# A nanobody against bacterial acylphosphatase

The binder, a 116-residue nanobody, covers a surface of bacterial acylphosphatase formed by a helix, a neighboring strand and the loop between them. This patch mixes nonpolar side chains with charged ones.

Target sequence: MEIVRKHIRFTGMVQGVGFRYKSSYVARSLGITGWVRNNADDSVEMEAQGTEEQIYRLLKMLNKDSYIRIDKIETDKLPVENAERSFRIIGY

Starting binder sequence: EVQLVESGGGLVQPGRSLTLSCAASGFTLRNRLMGWYRQAPGKQRELVAAILGSYTYYADSVKGRFTISRDNAKNSIYLQMNSLRPEDTALYYCAAALSGVDYDYWGQGTQVTVSS

Computed backbone of the complex, before any changes:
């Protein structure tokens, strides 16, 4: 079970609909570490670290919500952060 | 009426390649969670690959050998299977998660047999 880290950008009806809070809740329950934030361009950005299966389950759960509409998902691989222990909502 | 129709299965020798196709009708598969599952005799159905937007997922047993793709204009997904092994022998199903978390629409399947 290899740990990977991904950068993920979500476009659609993803701000103001509880997306960040749902992301945090589901990520923590799966054991995923990282962070999620709103961007100024109305997208949501995330870094998620866990097994490929854990990240798949996170995205599957986010896709089902009736208030959230994800129009586009873009992913890129990142180096693993060995000391990371939490999943946090961040922002500015 | 939602339908998923798989094609492209067959009998092939180990090390060869096949491309499976799944044509969807009754819905637009753009931005939908779609997947390929397989079931070998005496085994439980297992997820092989999934696609959602640009995100793709692969089971460890096929990673590096299989590629899932989507063609929105043809309303279809594909599974390119390279370096096939006897253990890839199974009935392959296309699936869609349209109304919830679970895959709730399934094709009838296409048989892939890898044998000398």
């Amino acid at each position: 079970m290899e740990i990977v880290r991904k950068h993920i950008r979500f476009t659609g009806m993803v701000q103001g609909v509880g997306f960040r809070y749902k992301s945090s809740y589901v990520a923590r329950s799966l054991g995923i570490t990282g962070w999620v934030r709103n961007n100024a361009d109305d997208s949501v950005e995330m870094e998620a670290q866990g097994t490929e299966e854990q990240i798949y389950r996170l995205l599957k759960m986010l896709n089902k919500d009736s208030y959230i509409r994800i129009d586009k998902i873009e992913t890129d691989k990142l180096p693993v952060e060995n000391a990371e222990r939490s999943f946090r909502i961040i922002g500015y | 009426e939602v339908q998923l129709v798989e094609s492209g299965g067959g009998l092939v020798q180990p090390g060869r390649s096949l491309t499976l196709s799944c044509a969807a009708s009754g819905f637009t598969l753009r931005n939908r969670l779609m997947g390929w599952y397989r079931q070998a005799p005496g085994k439980q159905r297992e997820l092989v690959a999934a696609i959602l937007g640009s995100y793709t997922y692969y089971a460890d047993s096929v990673k590096g050998r299989f590629t899932i793709s989507r063609d929105n204009a043809k309303n279809s997904i594909y599974l390119q299977m390279n370096s096939l092994r006897p253990e890839d022998t199974a009935l392959y199903y296309c699936a869609a998660a349209l109304s919830g978390v679970d895959y709730d629409y399934w094709g009838q399947g296409t048989q892939v047999t890898v044998s000398s």

All structures and binding outcomes here are computed, and none has been checked by experiment. Residues are numbered sequentially along each chain, without an antibody scheme. Each candidate is made from and compared with the current lead, initially the starting binder.

## CDR1 and CDR2 along the helix and strand

The binder is changed by Ala50Met + Leu52Arg, and what is predicted to follow is severely impaired binding. In the current lead, Ala50 rests on target Tyr56, and Leu52 on target Leu59, Asn63 and Ile73. The candidate cannot be placed reliably. Added bulk or a partly buried charge could be responsible.

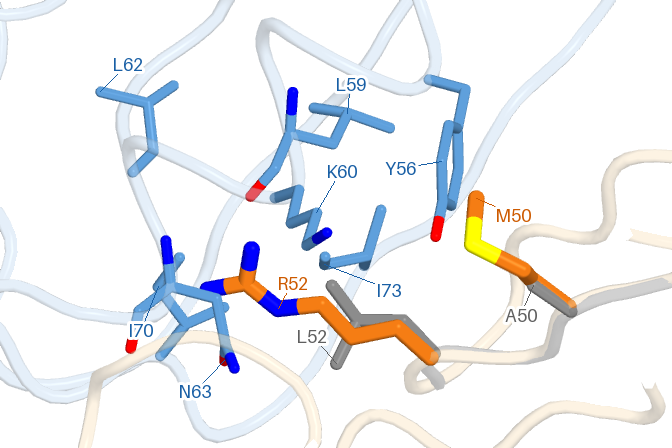
Ala50Met + Leu52Arg overlaid on the lead's pose near target Tyr56, Leu59 and Ile73, with old side chains gray, new ones orange and target residues blue. Throughout, dashed lines are the polar contacts of just the one model drawn; the text goes by what most predictions agree on, which may be fewer bonds.

It would seem that Leu33Ile leaves predicted affinity lower. Isoleucine keeps the contact with target Lys60 and adds target Asn63. However, binder Asn31 stops packing against target Asp71, and binder Tyr55 trades its hydrogen bond to the target Tyr56 backbone for one to Glu52. Branching nearer the backbone may shift neighboring residues.

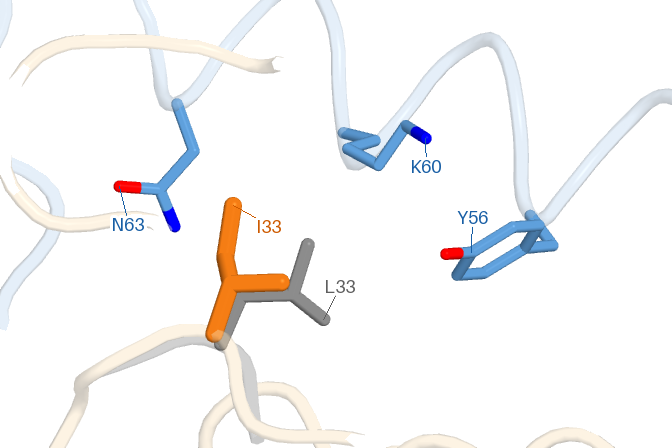
Leu33Ile beside target Tyr56, Lys60 and Asn63.

Computed affinity following Leu52Thr + Tyr57Arg decreases sharply. Threonine offers less nonpolar surface to target Leu59 and Ile73, while arginine replaces a ring lying against target Glu52, Glu53 and Tyr56. No dependable complex emerges, and either loss might explain it.

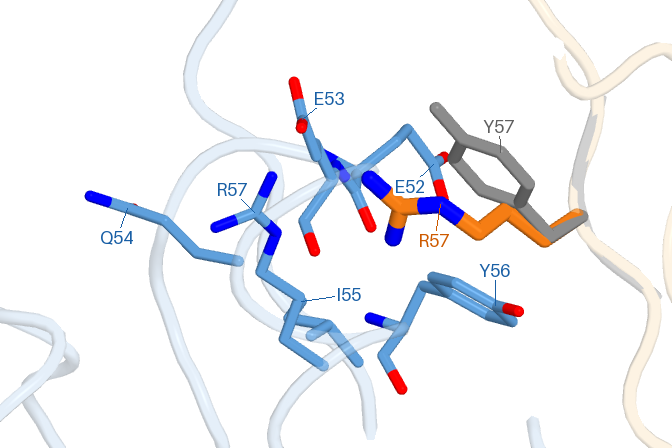
Tyr57Arg overlaid on the lead's pose near target Glu52, Glu53 and Tyr56.

Binding after Leu52Tyr + Tyr57Leu is expected to be far weaker. The bound arrangement is uncertain, but tyrosine may be too large beside target Leu59 and Ile73, and leucine may cover target Tyr56 less well than a flat ring does.

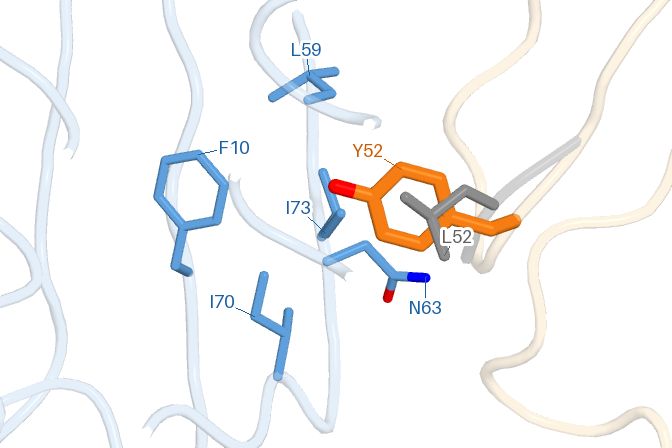
Leu52Tyr overlaid on the lead's pose near target Leu59, Asn63 and Ile73.

With Asn31Leu + Ala50Leu, the predicted result is a large impairment of binding. Leucine cannot reproduce the hydrogen bond from binder Asn31 to the target Asp71 backbone, and at position 50 it may crowd target Tyr56. Without a trustworthy structure, both explanations remain tentative.

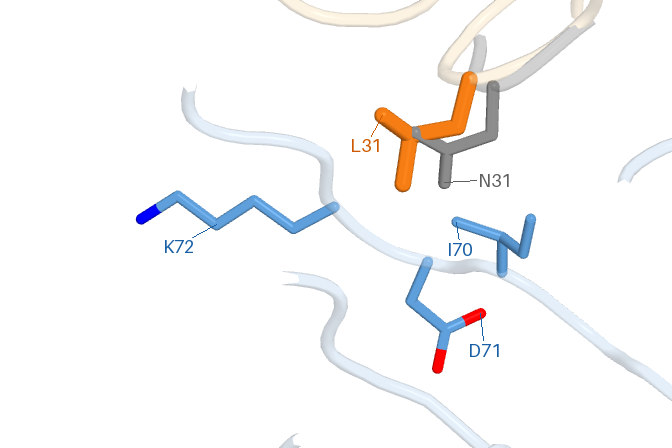
Asn31Leu beside target Ile70, Asp71 and Lys72.

Asn31Arg appears to leave modeled affinity where it was. Arginine still lies against target Asp71 and replaces the hydrogen bond to its backbone with a salt bridge. The exchange may be roughly even, and it is not carried forward.

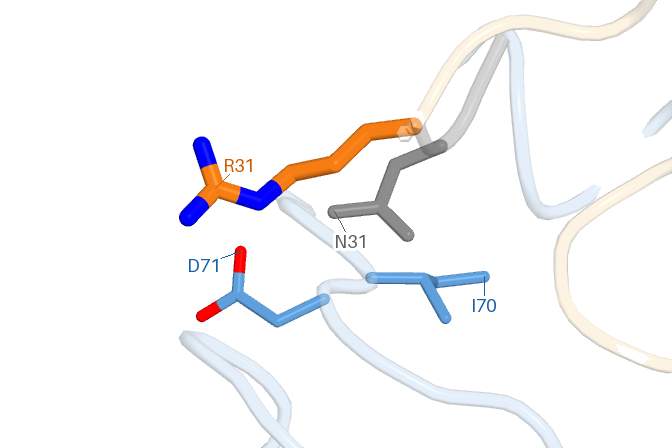
Asn31Arg beside target Ile70 and Asp71.

Predicted affinity following Leu52His + Tyr55Ile falls steeply. The lead's Tyr55 touches target Ile55, Tyr56, Leu59 and Thr75 and hydrogen-bonds to the Tyr56 backbone. Isoleucine lacks its reach and hydroxyl, while histidine brings polarity to the nearby nonpolar patch. Either could explain why the candidate has no well-defined placement.

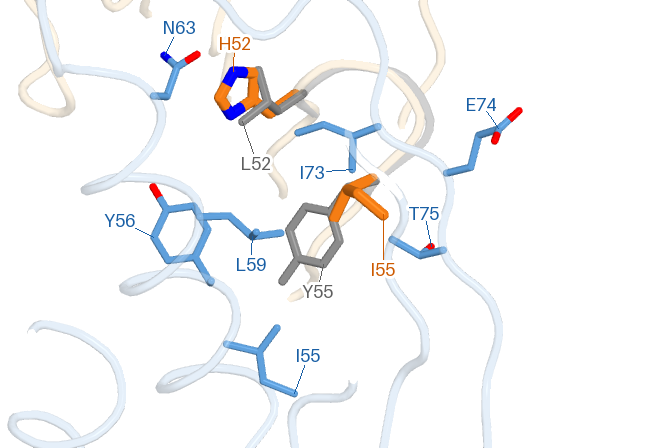
Leu52His + Tyr55Ile overlaid on the lead's pose near target Tyr56, Leu59 and Ile73.

Binding after Tyr57Arg alone is computed to be much weaker. Arginine might seem a natural partner for target Glu52 and Glu53, yet no convincing complex forms. The tyrosine ring's fit against them and target Tyr56 probably matters more than charge pairing.

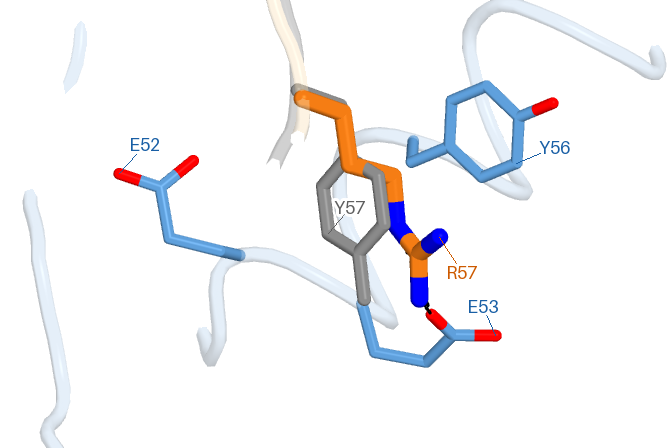
Tyr57Arg beside target Glu52, Glu53 and Tyr56.

The binder is changed by Ser54Gly, and the prediction is enhanced binding. Serine hydrogen-bonds to the target Ile73 backbone, whereas glycine only grazes that residue. Binder Tyr55 now packs against target Ile73, and binder Asn31 loses its hydrogen bond to target Asp71. The contacts do not clearly explain the gain, though glycine may let the loop settle differently. This candidate becomes the current lead.

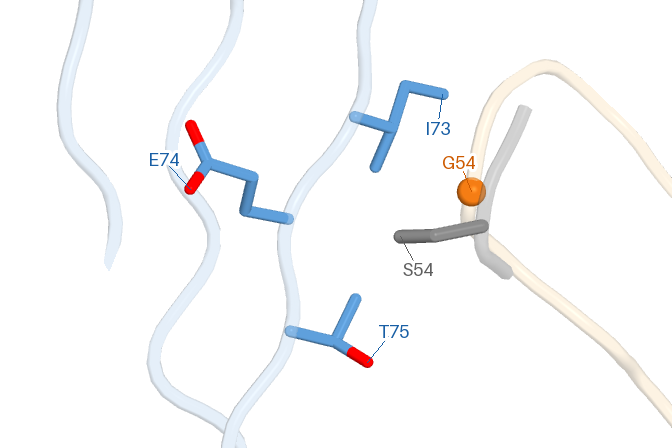
Ser54Gly beside target Ile73, Glu74 and Thr75.

It would seem that Asn31Thr + Tyr55Phe lowers computed affinity. Threonine touches target Asp71 as asparagine does. Phenylalanine loses the hydrogen bond to the target Tyr56 backbone and exchanges contact with target Ile73 for Ile55 and Thr75. The shifted ring may be the cost, but neither substitution is tested alone.

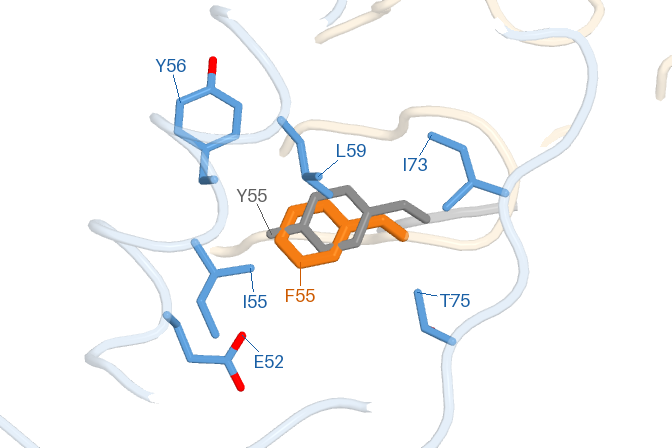
Tyr55Phe among target Ile55, Tyr56, Leu59, Ile73 and Thr75.

## CDR3 and the target helix

Modeled affinity following Gly54Val + Val101Trp decreases greatly. In the current lead, Gly54 lies close to target Ile73 and Val101 meets target Lys64. Both replacements are larger and may not fit, although the candidate's position is too uncertain to show a clash.

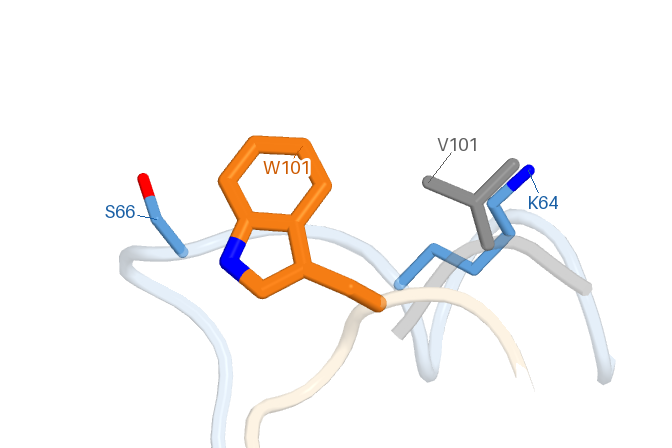
Val101Trp beside target Lys64 and Ser66.

Binding after Ala97Val + Ser99Ala is predicted to be stronger. Neither original residue makes lasting contact, but Val97 packs against target Lys60 and Lys64, and Ala99 brushes target residues 63 to 66. Binder Asn31 and Arg32 gain hydrogen bonds to target Asn63, and Asn31 swaps packing for a hydrogen bond at target Asp71. These gains plausibly outweigh binder Leu52 leaving target Leu59 and binder Tyr55 losing its hydrogen bond. Both substitutions enter the current lead.

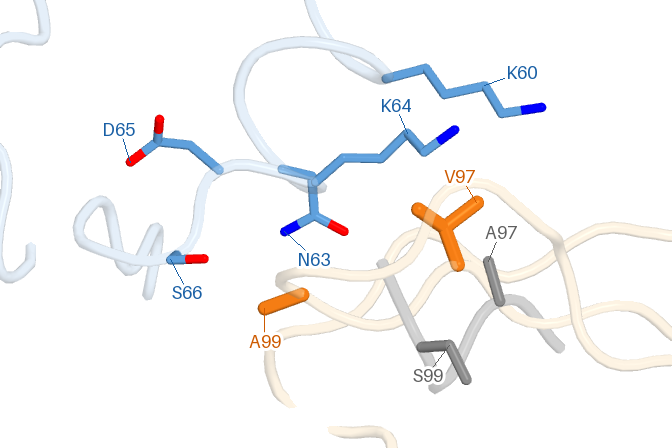
Ala97Val + Ser99Ala beside target Lys60, Asn63, Lys64 and Ser66.

When the binder takes Tyr57Leu + Asp104Glu, impaired binding is expected. Leucine still touches target Glu52 and Tyr56, and glutamate keeps the salt bridge to target Lys60 while adding packing. Binder Tyr55, however, loses contact with target Tyr56, suggesting a looser fit on the helix.

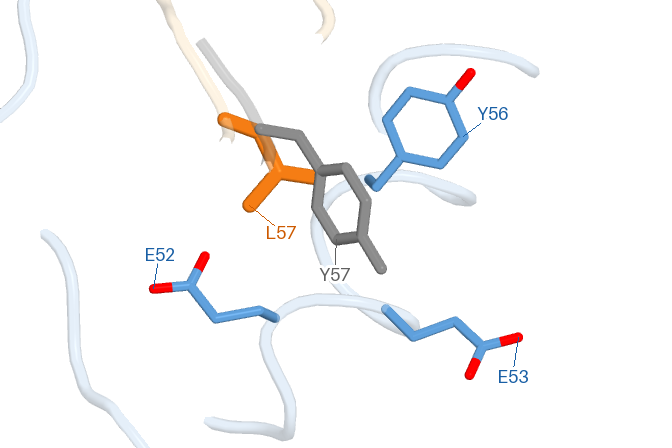
Tyr57Leu beside target Glu52, Glu53 and Tyr56.

## The strand edge and the CDR1 contacts

Gly53Val + Gly54Ser appears to leave predicted affinity higher. Where Gly53 only skims target Ile73, valine lies against target Asp71 and Lys72. The restored Ser54 hydrogen-bonds to the target Ile73 backbone, as Gly54 does in the current lead, and binder Tyr57 regains target Glu53. Fuller coverage of the strand is a plausible reason, and the pair is carried forward together.

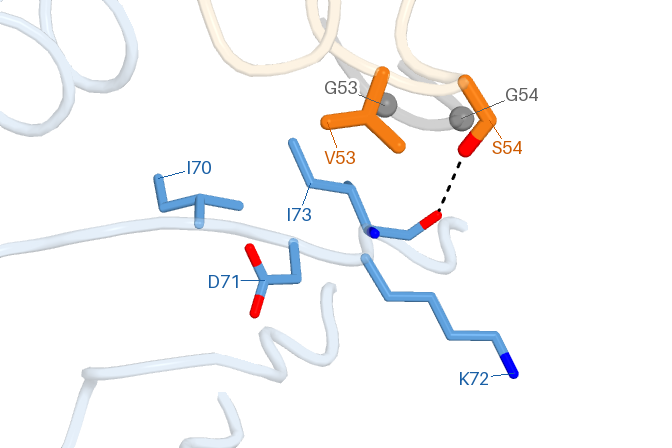
Gly53Val + Gly54Ser along target Asp71, Lys72 and Ile73.

Relative to this new lead, computed affinity following Asn31Arg + Ala99Ser decreases. Arginine gives up hydrogen bonds to target Asn63 and Asp71 for a salt bridge with Asp71, bringing its charge close to target Arg69. Ser99 makes firmer contact with target Lys64, but binder Tyr37 and Asp102 lose hydrogen bonds. Repulsion and lost bonds may outweigh the contacts gained here and elsewhere.

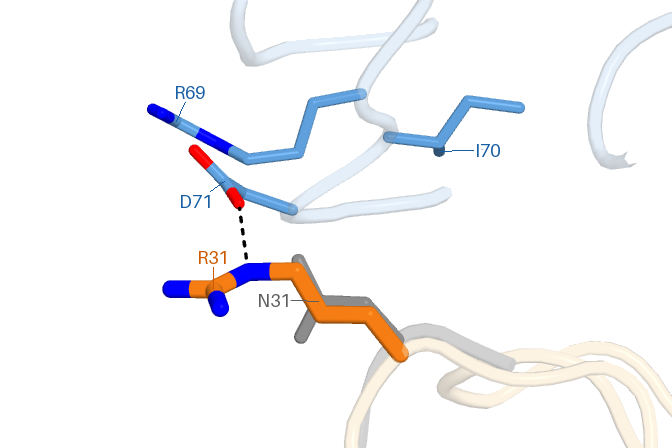
Asn31Arg beside target Arg69, Ile70 and Asp71.

Modeled binding after Leu33Ile + Ala99Pro is about the same. Isoleucine preserves the packing against target Tyr56 and Lys60 and the backbone hydrogen bond to target Asn63. Proline, like alanine, hardly engages the target loop. Leu33Ile carries no evident penalty this time, perhaps owing to the changed surroundings or to the proline. The current lead stays.

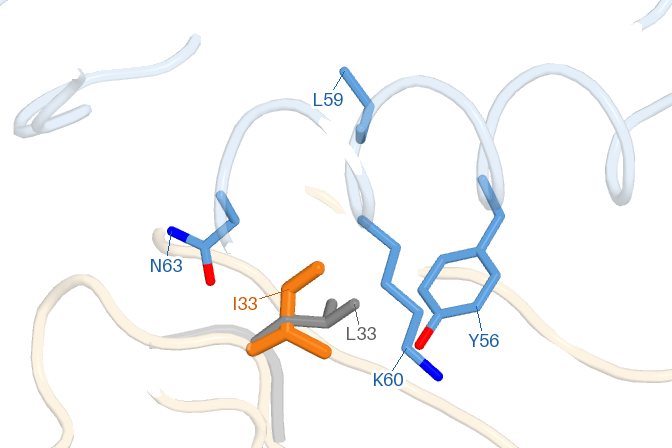
Leu33Ile among target Tyr56, Leu59, Lys60 and Asn63.

The binder is changed by Arg32His + Leu33Val, with no net effect predicted for binding. Both positions lose hydrogen bonds to target Asn63, though valine still meets target Tyr56 and Lys60. Binder Asp104 also loses its salt bridge. New packing of binder Leu52 against target Leu59 and binder Ala99 against target Lys64 may compensate. The pair is not retained.

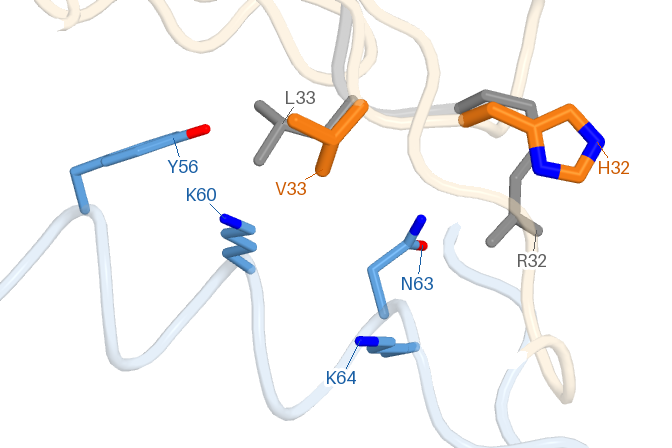
Arg32His + Leu33Val beside target Tyr56, Lys60 and Asn63.

## The whole interface

The best design overall differs from the start by Gly53Val + Ala97Val + Ser99Ala. It is predicted to bind far better, through a confidently modeled interface.

Final binder sequence: EVQLVESGGGLVQPGRSLTLSCAASGFTLRNRLMGWYRQAPGKQRELVAAILVSYTYYADSVKGRFTISRDNAKNSIYLQMNSLRPEDTALYYCAAVLAGVDYDYWGQGTQVTVSS

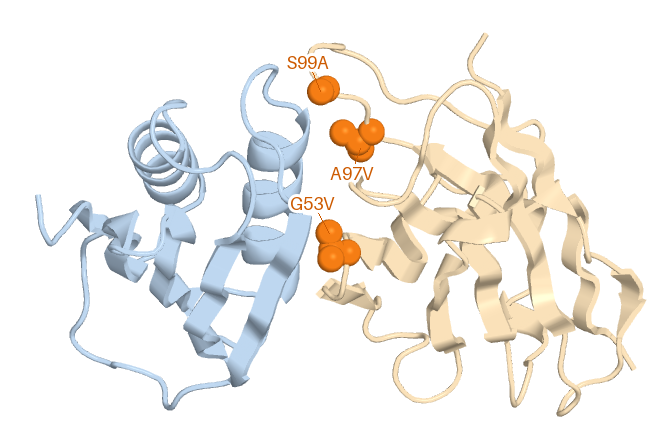
The final complex, with the target pale blue, the binder pale orange and the side chains of Gly53Val + Ala97Val + Ser99Ala as orange spheres.

The predictions favor a binder that covers target Tyr56, Leu59 and Ile73 with closely fitting side chains: small Ala50, aliphatic Leu52, and aromatic Tyr55 and Tyr57. The evidence is most direct for Tyr57, since the others change only in pairs. Binder Leu33, Tyr37 and Leu47 complete the setting around target Tyr56.

Around this core, the models favor modest nonpolar bulk, with Val53 on the strand and Val97 against target Lys60 and Lys64, each introduced alongside another substitution. They also favor small residues at binder positions 54 and 99. Polar contacts in the best design include binder Asn31 with target Asn63 and Asp71, and binder Asp104 with target Lys60.

The predictions argue against arginine at binder position 57, despite the nearby acids, and show no benefit from it at 31. Combinations that enlarge binder Ala50, replace Leu52, Tyr55 or Tyr57, or add bulk at both 54 and 101 are also disfavored.